Q: What surface does this antibody Fv cover on its target, a Lar family restriction alleviation protein from Alcaligenaceae?

Target: MADLKTCPFCGCPAFIIPVARDWWSLRADHHEECIFPEDHRIDVPQTPEQLDLLIRDWNRRATTDNKEQ

Starting binder: VH: EVQLVESGGGLVQPGGSLRLSCAASGFTFSKSVMHWVRQAPGKGLEWVASIITFNGNAYYADSVKGRFTISADTSKNTAYLQMNSLRAEDTAVYYCARYGLHYSYGYTLTLTYWGQGTLVTVSS VL: DIQMTQSPSSLSASVGDRVTITCRASQDILPRLAWYQQKPGKAPKLLIYSADNLESGVPSRFSGSRSGTDFTLTISSLQPEDFATYYCQQHPPFLPEATFGQGTKVEIK

Structure prediction before any mutation:
Amino acid sequence: MADLKTCPFCGCPAFIIPVARDWWSLRADHHEECIFPEDHRIDVPQTPEQLDLLIRDWNRRATTDNKEQ
Amino acid sequence: EVQLVESGGGLVQPGGSLRLSCAASGFTFSKSVMHWVRQAPGKGLEWVASIITFNGNAYYADSVKGRFTISADTSKNTAYLQMNSLRAEDTAVYYCARYGLHYSYGYTLTLTYWGQGTLVTVSS
Amino acid sequence: DIQMTQSPSSLSASVGDRVTITCRASQDILPRLAWYQQKPGKAPKLLIYSADNLESGVPSRFSGSRSGTDFTLTISSLQPEDFATYYCQQHPPFLPEATFGQGTKVEIK
Repeated sequence: MADLKTCPFCGCPAFIIPVARDWWSLRADHHEECIFPEDHRIDVPQTPEQLDLLIRDWNRRATTDNKEQ
Repeated sequence: EVQLVESGGGLVQPGGSLRLSCAASGFTFSKSVMHWVRQAPGKGLEWVASIITFNGNAYYADSVKGRFTISADTSKNTAYLQMNSLRAEDTAVYYCARYGLHYSYGYTLTLTYWGQGTLVTVSS
Repeated sequence: DIQMTQSPSSLSASVGDRVTITCRASQDILPRLAWYQQKPGKAPKLLIYSADNLESGVPSRFSGSRSGTDFTLTISSLQPEDFATYYCQQHPPFLPEATFGQGTKVEIK
């Protein structure tokens, strides 16, 4: 399984599970203050191409992780 | 309904400082991602900065990094942009914007809500 | 980094014309692209999200589509209120990548 980064907003871990035998579902246990709701998920067809795109999409972050406060 | 009202724009000399405010209402400010986007006269839109309001994590465009600071005060439902070491190329209308959440392809975030903009002019 | 290239930079059209504007991503991406309309002196207004989803309250003459890395905004029958500048933007699930297209100005012929 490719490494999934944490949620960019709340820092929770993410994971991918199979659902309905022909879909992948990306899920995360979002913090209650996250902009994403607790039922947040990203579902794609169970193909290698779609899995790769899902992982790349989720892992894409700003070119500099610039958390200046 | 969501409202964003910018204030604090004006004329300032190069090297000067200015603080913009974005007063927000009609949504849960503490669960938001707030943005500043600017537009120089006759030019396109340029993202400037973003903040995750519940934890204060902030992100900046390279063109403003080290000079600008975005912040949020959840008790006042207000986001701020502190602009230091201003340059002529910072002259722009500055818009406050907020992500809207849409269900499409696993919940999507877009710049759904915009303020009216506030003009910052950096000139001798 | 993903670059968005918008074309054309400007166009002239008559009321009733079909207008097509294109935005191309430098890499293959999921259909996370938004289209905005901006009139002079006004803030941008969201038209389309996720490449082809119409924002609430936007007229049905606006539509979006995707073919690979090419994204298209179409106005099926141009109206007088549609003369404006149109911007594309990739919208990730987290932050803007600071990548707006350069804009397409639609003017009266």

A: It covers hydrophobic loop residues Phe9, Ile35 and Phe36, the stretch around His40, and Asp57 and Arg60 near a helix end. Binder residues are marked heavy-chain or light-chain and numbered sequentially along each chain; unmarked ones are the target's. All structures and outcomes are computed, without experimental confirmation.

Q: The first step puts methionine in place of heavy-chain Asn57, which grazes Lys67, and phenylalanine in place of heavy-chain Tyr107, which contacts Phe36, Pro37 and His40 and hydrogen-bonds to Asp39. Would binding differ?

A: Yes, it is predicted to be stronger, making this the incumbent, the design later steps build on. Methionine rests against Lys67, and phenylalanine keeps Phe36 and His40. The Asp39 bond appears dispensable.

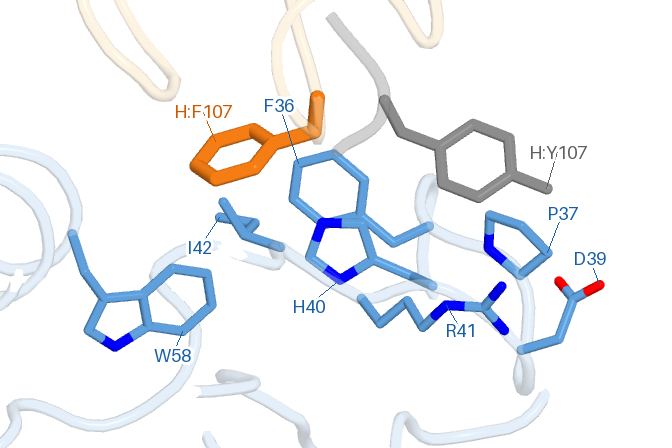
Phenylalanine (orange) in place of heavy-chain Tyr107 (gray), with target residues including Phe36, Asp39 and His40 (blue). In every panel, a dashed line is a polar contact in that particular model; the text counts only contacts that most of the models share.

Q: Heavy-chain Leu109 touches Phe9, Ile35 and Phe36; light-chain Leu95 grazes Ala62. Do methionine and tyrosine in their respective places make the binder stickier?

A: No, far less sticky in prediction. Tyrosine reaches Arg60 and Arg61, but methionine keeps only Phe9, suggesting leucine's branched shape fits that hydrophobic patch better.

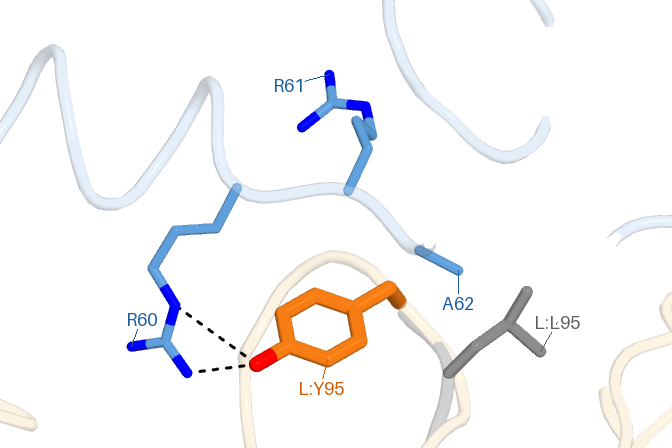
Tyrosine in place of light-chain Leu95, with Arg60, Arg61 and Ala62.

Q: Judge asparagine in place of heavy-chain Gly106, which skims His40 to Ile42, with phenylalanine in place of light-chain Leu95, near Ala62. Does binding drop?

A: No, predicted binding climbs, and both edits are kept. Asparagine contacts Ile42 and hydrogen-bonds to Asp43's backbone, while phenylalanine lies against Arg60 and Arg61. Either may help by filling an underused spot.

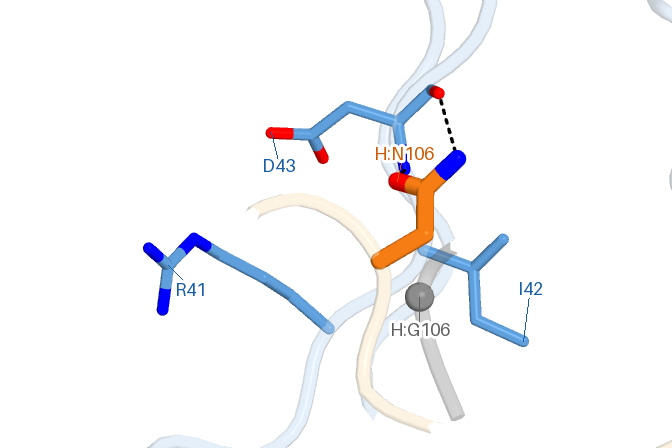
Asparagine in place of heavy-chain Gly106, with Arg41, Ile42 and Asp43.

Q: Verdict on asparagine in place of light-chain Arg32, salt-bridged to Asp57, and valine in place of light-chain Phe95, against Arg60 and Arg61?

A: Detrimental, as modelled. Valine retains both arginines, but asparagine finds no steady contact, so the lost charge pair is the likelier cause.

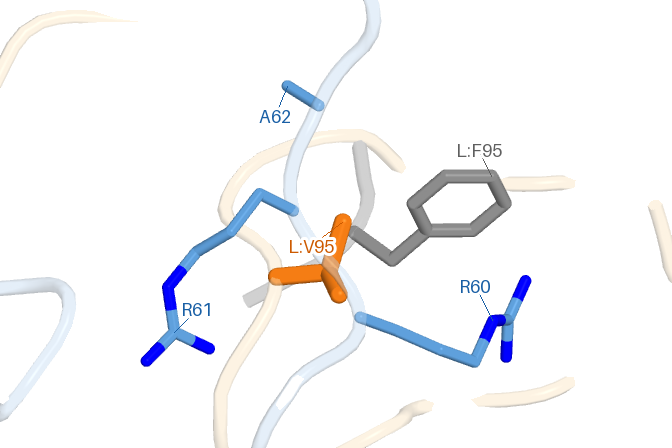
Valine in place of light-chain Phe95, with Arg60 and Arg61.

Q: Next come heavy-chain arginine in place of Tyr59 (touching target Ala62) and tryptophan in place of heavy-chain Phe107 (Pro37, Asp39 to Arg41), plus serine in place of light-chain Arg32 (Asp57) and leucine in place of light-chain Phe95 (Arg60, Arg61). Any difference from the incumbent?

A: Yes, far weaker computed binding. Tryptophan and leucine keep their partners, but the new arginine only brushes Pro8 and serine abandons the salt bridge, both plausible costs.

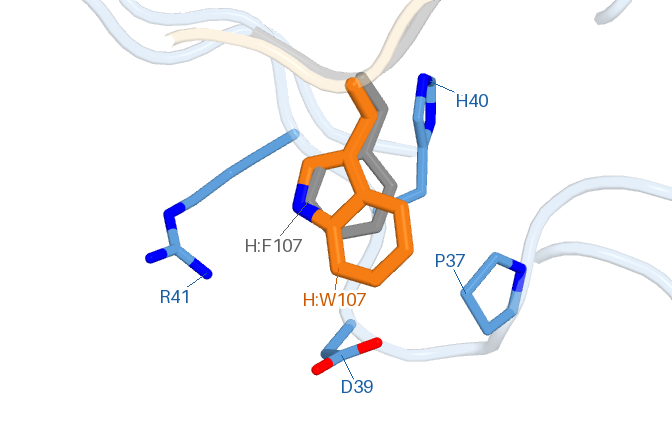
Tryptophan in place of heavy-chain Phe107, with Pro37 and His40.

Q: Is the binder stickier with valine in place of both heavy-chain Ile52, on Phe9, and light-chain Phe95, on Arg60 and Arg61?

A: No, it is predicted about equally sticky, so the incumbent stays. Heavy-chain Val52 keeps Phe9 and light-chain Val95 moves to Pro8; both sites seem to tolerate smaller hydrophobic groups.

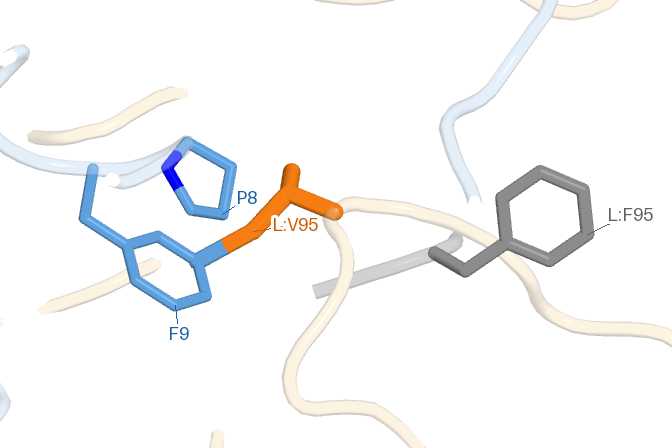
Valine in place of light-chain Phe95, with Pro8 and Phe9, the old binder overlaid on the new pose.

Q: Does binding drop with phenylalanine in place of heavy-chain Tyr105, on Asp43, and leucine in place of heavy-chain Phe107, on Pro37 and Asp39 to Arg41?

A: Yes, modelled binding drops. Heavy-chain Phe105 has no stable partner, and leucine touches only Phe36 and His40. A flat ring probably covers this loop better.

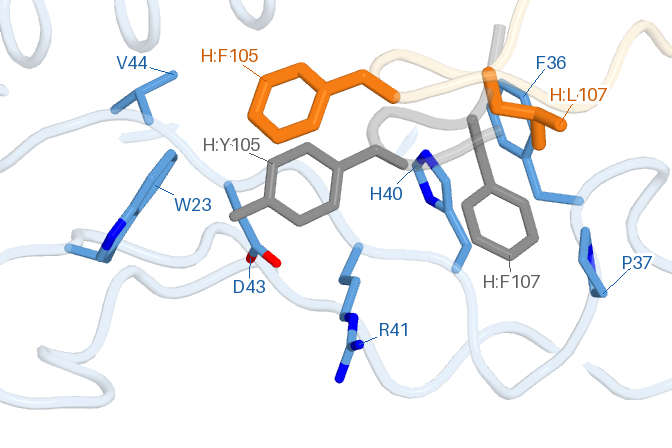
Leucine in place of heavy-chain Phe107 and phenylalanine in place of heavy-chain Tyr105, with Phe36, His40 and Asp43.

Q: Verdict on tyrosine in place of light-chain Leu30 (touching Val44, Leu53, Leu54, Asp57), glutamate in place of light-chain Gln90 (Arg60), histidine in place of light-chain Pro93 (Asp57, Trp58) and tyrosine in place of light-chain Phe94 (Pro8, Phe9)?

A: Neutral in prediction; none is kept. Glutamate salt-bridges Arg60 and light-chain Tyr94 adds Trp58, perhaps offsetting histidine's disengagement and light-chain Tyr30's loss of both leucines.

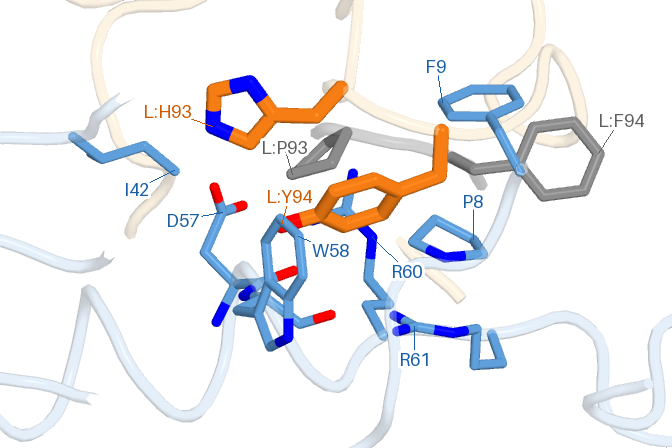
Tyrosine in place of light-chain Phe94 and histidine in place of light-chain Pro93, with Phe9, Asp57 and Trp58.

Q: Would binding change with arginine in place of heavy-chain Lys31 (touching Glu32, Glu33), isoleucine in place of heavy-chain Phe54 (Glu33), glycine in place of heavy-chain Asn106 (Ile42, Asp43) and tryptophan in place of light-chain Arg32 (Asp57)?

A: Yes, it is expected to be far weaker. No reliable arrangement of the complex emerges, so contacts cannot explain why.

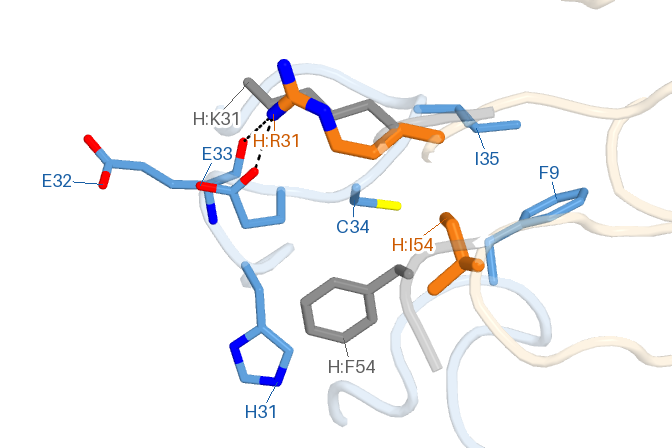
Isoleucine in place of heavy-chain Phe54 and arginine in place of heavy-chain Lys31, with Glu32 and Glu33.

Q: Take valine in place of both heavy-chain Ile52 (touching Phe9) and light-chain Phe95 (Arg60, Arg61), with serine in place of both heavy-chain Tyr105 (Asp43) and light-chain Pro93 (Asp57, Trp58). Stickier?

A: Yes, predicted stickier, and all four join the incumbent. The valines touch Phe9 and Ala62 respectively, heavy-chain Ser105 sits free, and light-chain Ser93 hydrogen-bonds to Asp57's backbone. Since the valines alone are neutral, the serines probably matter, perhaps through that bond, which proline cannot donate.

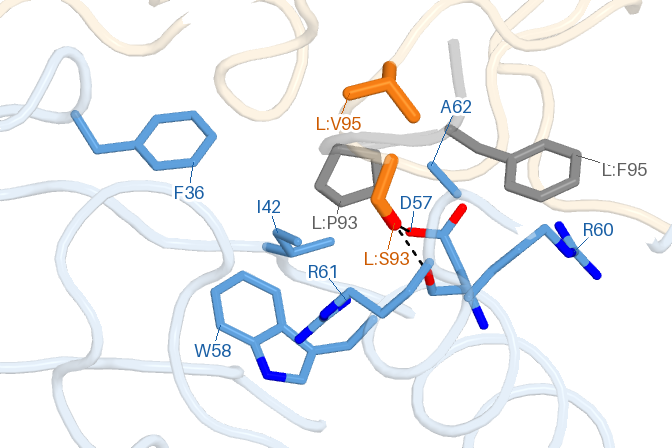
Serine in place of light-chain Pro93 and valine in place of light-chain Phe95, with Asp57 and Ala62.

Q: Judge glutamine in place of heavy-chain Phe107, on Pro37 and Asp39 to Arg41, with phenylalanine in place of light-chain Pro92, on Arg60. Does binding drop?

A: Yes, computed binding drops steeply. The binder shifts, and although light-chain Phe92 adds Arg56 and Asp57, glutamine holds only His40. Lost ring packing or the new bulk could be responsible.

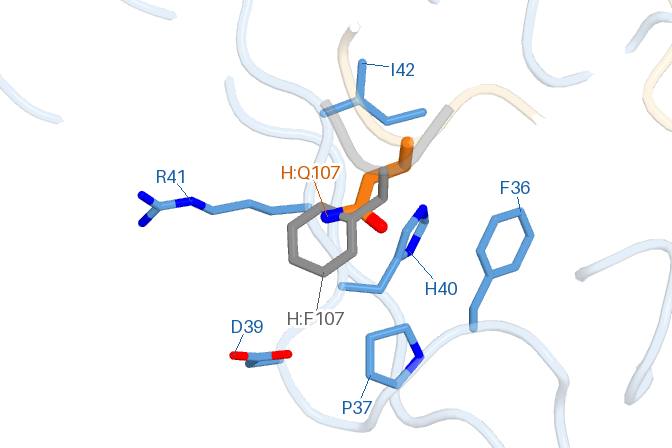
Glutamine in place of heavy-chain Phe107, with Pro37 and His40.

Q: Verdict on valine in place of heavy-chain Asn55 and arginine in place of heavy-chain Asn106, which hydrogen-bond to the backbones of Phe9 and Asp43 respectively?

A: Severely detrimental in prediction, with no dependable pose to inspect. Losing two short amides that grip backbone is a possible reason.

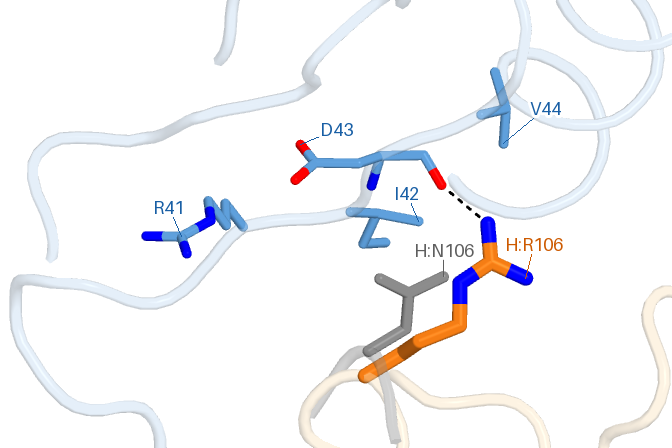
Arginine in place of heavy-chain Asn106, with Ile42 and Asp43.

Q: Would binding differ with tyrosine in place of heavy-chain Val33 (touching Phe9, Ile35), aspartate in place of light-chain Gln27 (Arg56), asparagine in place of light-chain Arg32 (Asp57) and glutamine in place of light-chain Pro92 (Arg60)?

A: Yes, it is modelled as far weaker. Aspartate pairs with Arg56 and glutamine keeps Arg60, but the Asp57 bridge goes. Heavy-chain Tyr33, Tyr99 and Leu109 all miss target Ile35, suggesting the new ring crowds that patch.

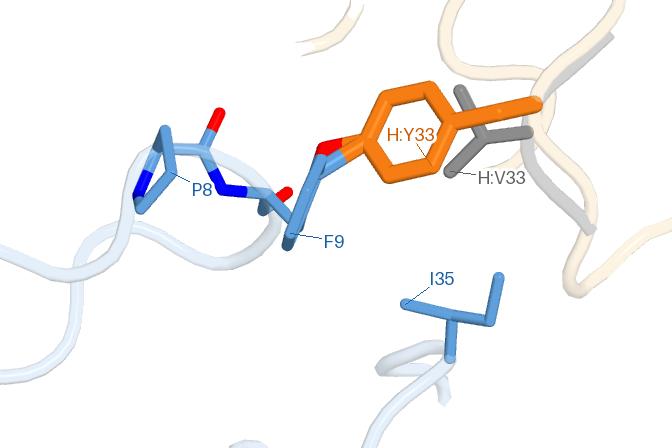
Tyrosine in place of heavy-chain Val33, with Phe9 and Ile35.

Q: Consider asparagine in place of heavy-chain Met57 (grazing Pro8, Phe9), glycine in place of heavy-chain Asn106 (touching Ile42, Asp43), tyrosine in place of heavy-chain Phe107 (Pro37, Asp39 to Arg41) and isoleucine in place of light-chain Ser93 (Asp57). Stickier?

A: No, predicted less sticky. Asparagine brushes Lys67, tyrosine adds hydrogen bonds to Asp39 and Arg41, and isoleucine meets Pro8, Phe36 and Trp58. Losing the backbone bonds to Asp43 and Asp57 may outweigh those gains.

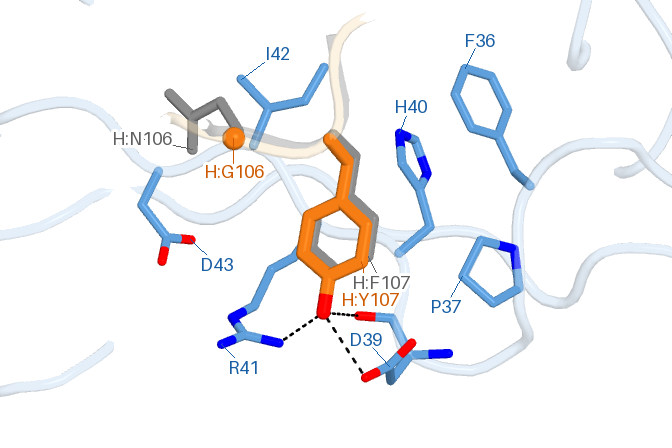
Tyrosine in place of heavy-chain Phe107 and glycine in place of heavy-chain Asn106, with Asp39, Arg41 and Asp43.

Q: Does binding drop with tyrosine in place of both heavy-chain Val52 (touching Phe9) and light-chain Gln90 (grazing Arg60), methionine in place of heavy-chain Tyr59 (on Pro8, Ala62) and glutamate in place of heavy-chain Phe107 (Pro37, Asp39 to Arg41)?

A: Yes, predicted binding plunges. The pose is too uncertain to read, so crowding at Phe9 and repulsion from Asp39 remain guesses.

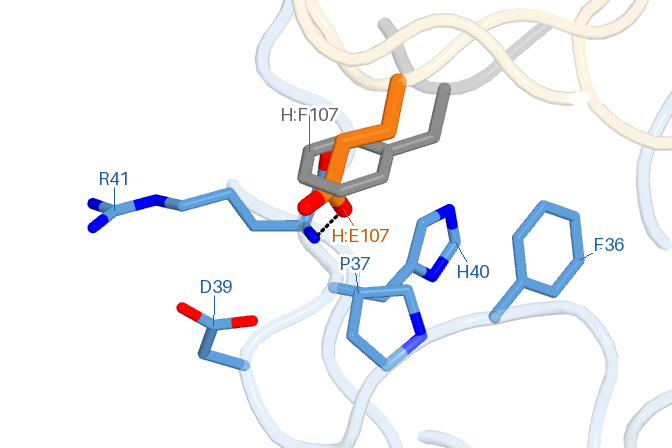
Glutamate in place of heavy-chain Phe107, with Asp39 and His40.

Q: Verdict on tyrosine in place of heavy-chain Leu101, on Phe36 and Pro37, and valine in place of light-chain Ala98, which lacks steady contact?

A: Detrimental, as computed. Valine stays unengaged and tyrosine keeps only Pro37, so leucine probably fits better against Phe36.

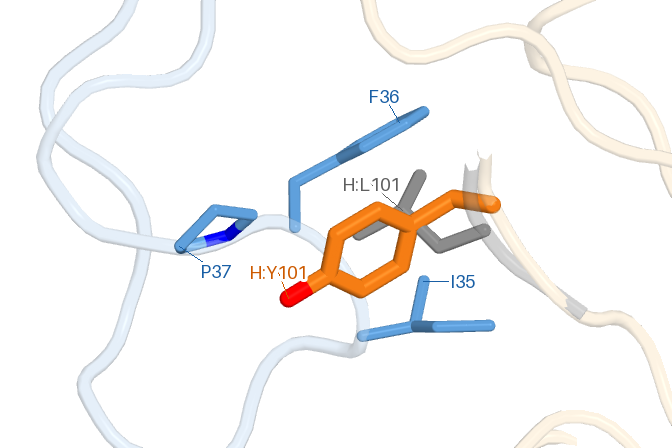
Tyrosine in place of heavy-chain Leu101, with Phe36 and Pro37.

Q: Which design is best overall?

A: The one combining steps one, three and ten, predicted to bind far better than the start, with a confidently modelled interface: VH: EVQLVESGGGLVQPGGSLRLSCAASGFTFSKSVMHWVRQAPGKGLEWVASIVTFNGMAYYADSVKGRFTISADTSKNTAYLQMNSLRAEDTAVYYCARYGLHYSSNFTLTLTYWGQGTLVTVSS VL: DIQMTQSPSSLSASVGDRVTITCRASQDILPRLAWYQQKPGKAPKLLIYSADNLESGVPSRFSGSRSGTDFTLTISSLQPEDFATYYCQQHPSFVPEATFGQGTKVEIK

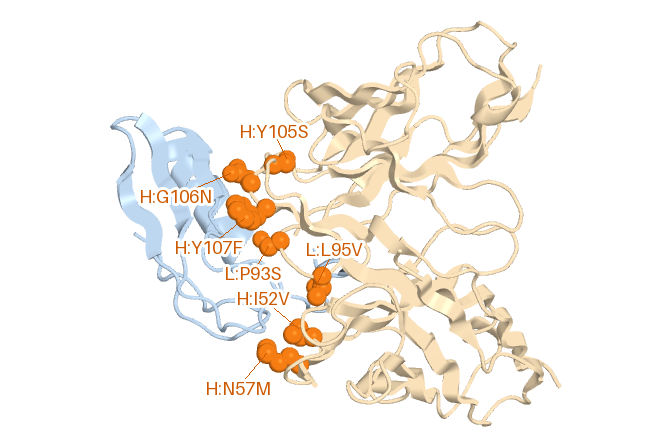
The final complex, target pale blue and binder pale orange, with side chains that differ from the start as orange spheres.

Q: What does this target want from a binder?

A: The predictions favor aliphatic side chains at heavy-chain 33, 52, 101 and 109 over the patch of Phe9, Ile35 and Phe36, phenylalanine at heavy-chain 107 along the His40 loop, and light-chain Arg32 opposite Asp57. They also favor small polar groups that bond to target backbone: asparagine at heavy-chain 55 and 106, and serine at light-chain 93. Light-chain 95 is more permissive.

They disfavor bulky rings at those aliphatic positions, removing the salt bridge, and replacing that phenylalanine with polar or charged groups. Because every step combines edits, each single-position preference remains an inference.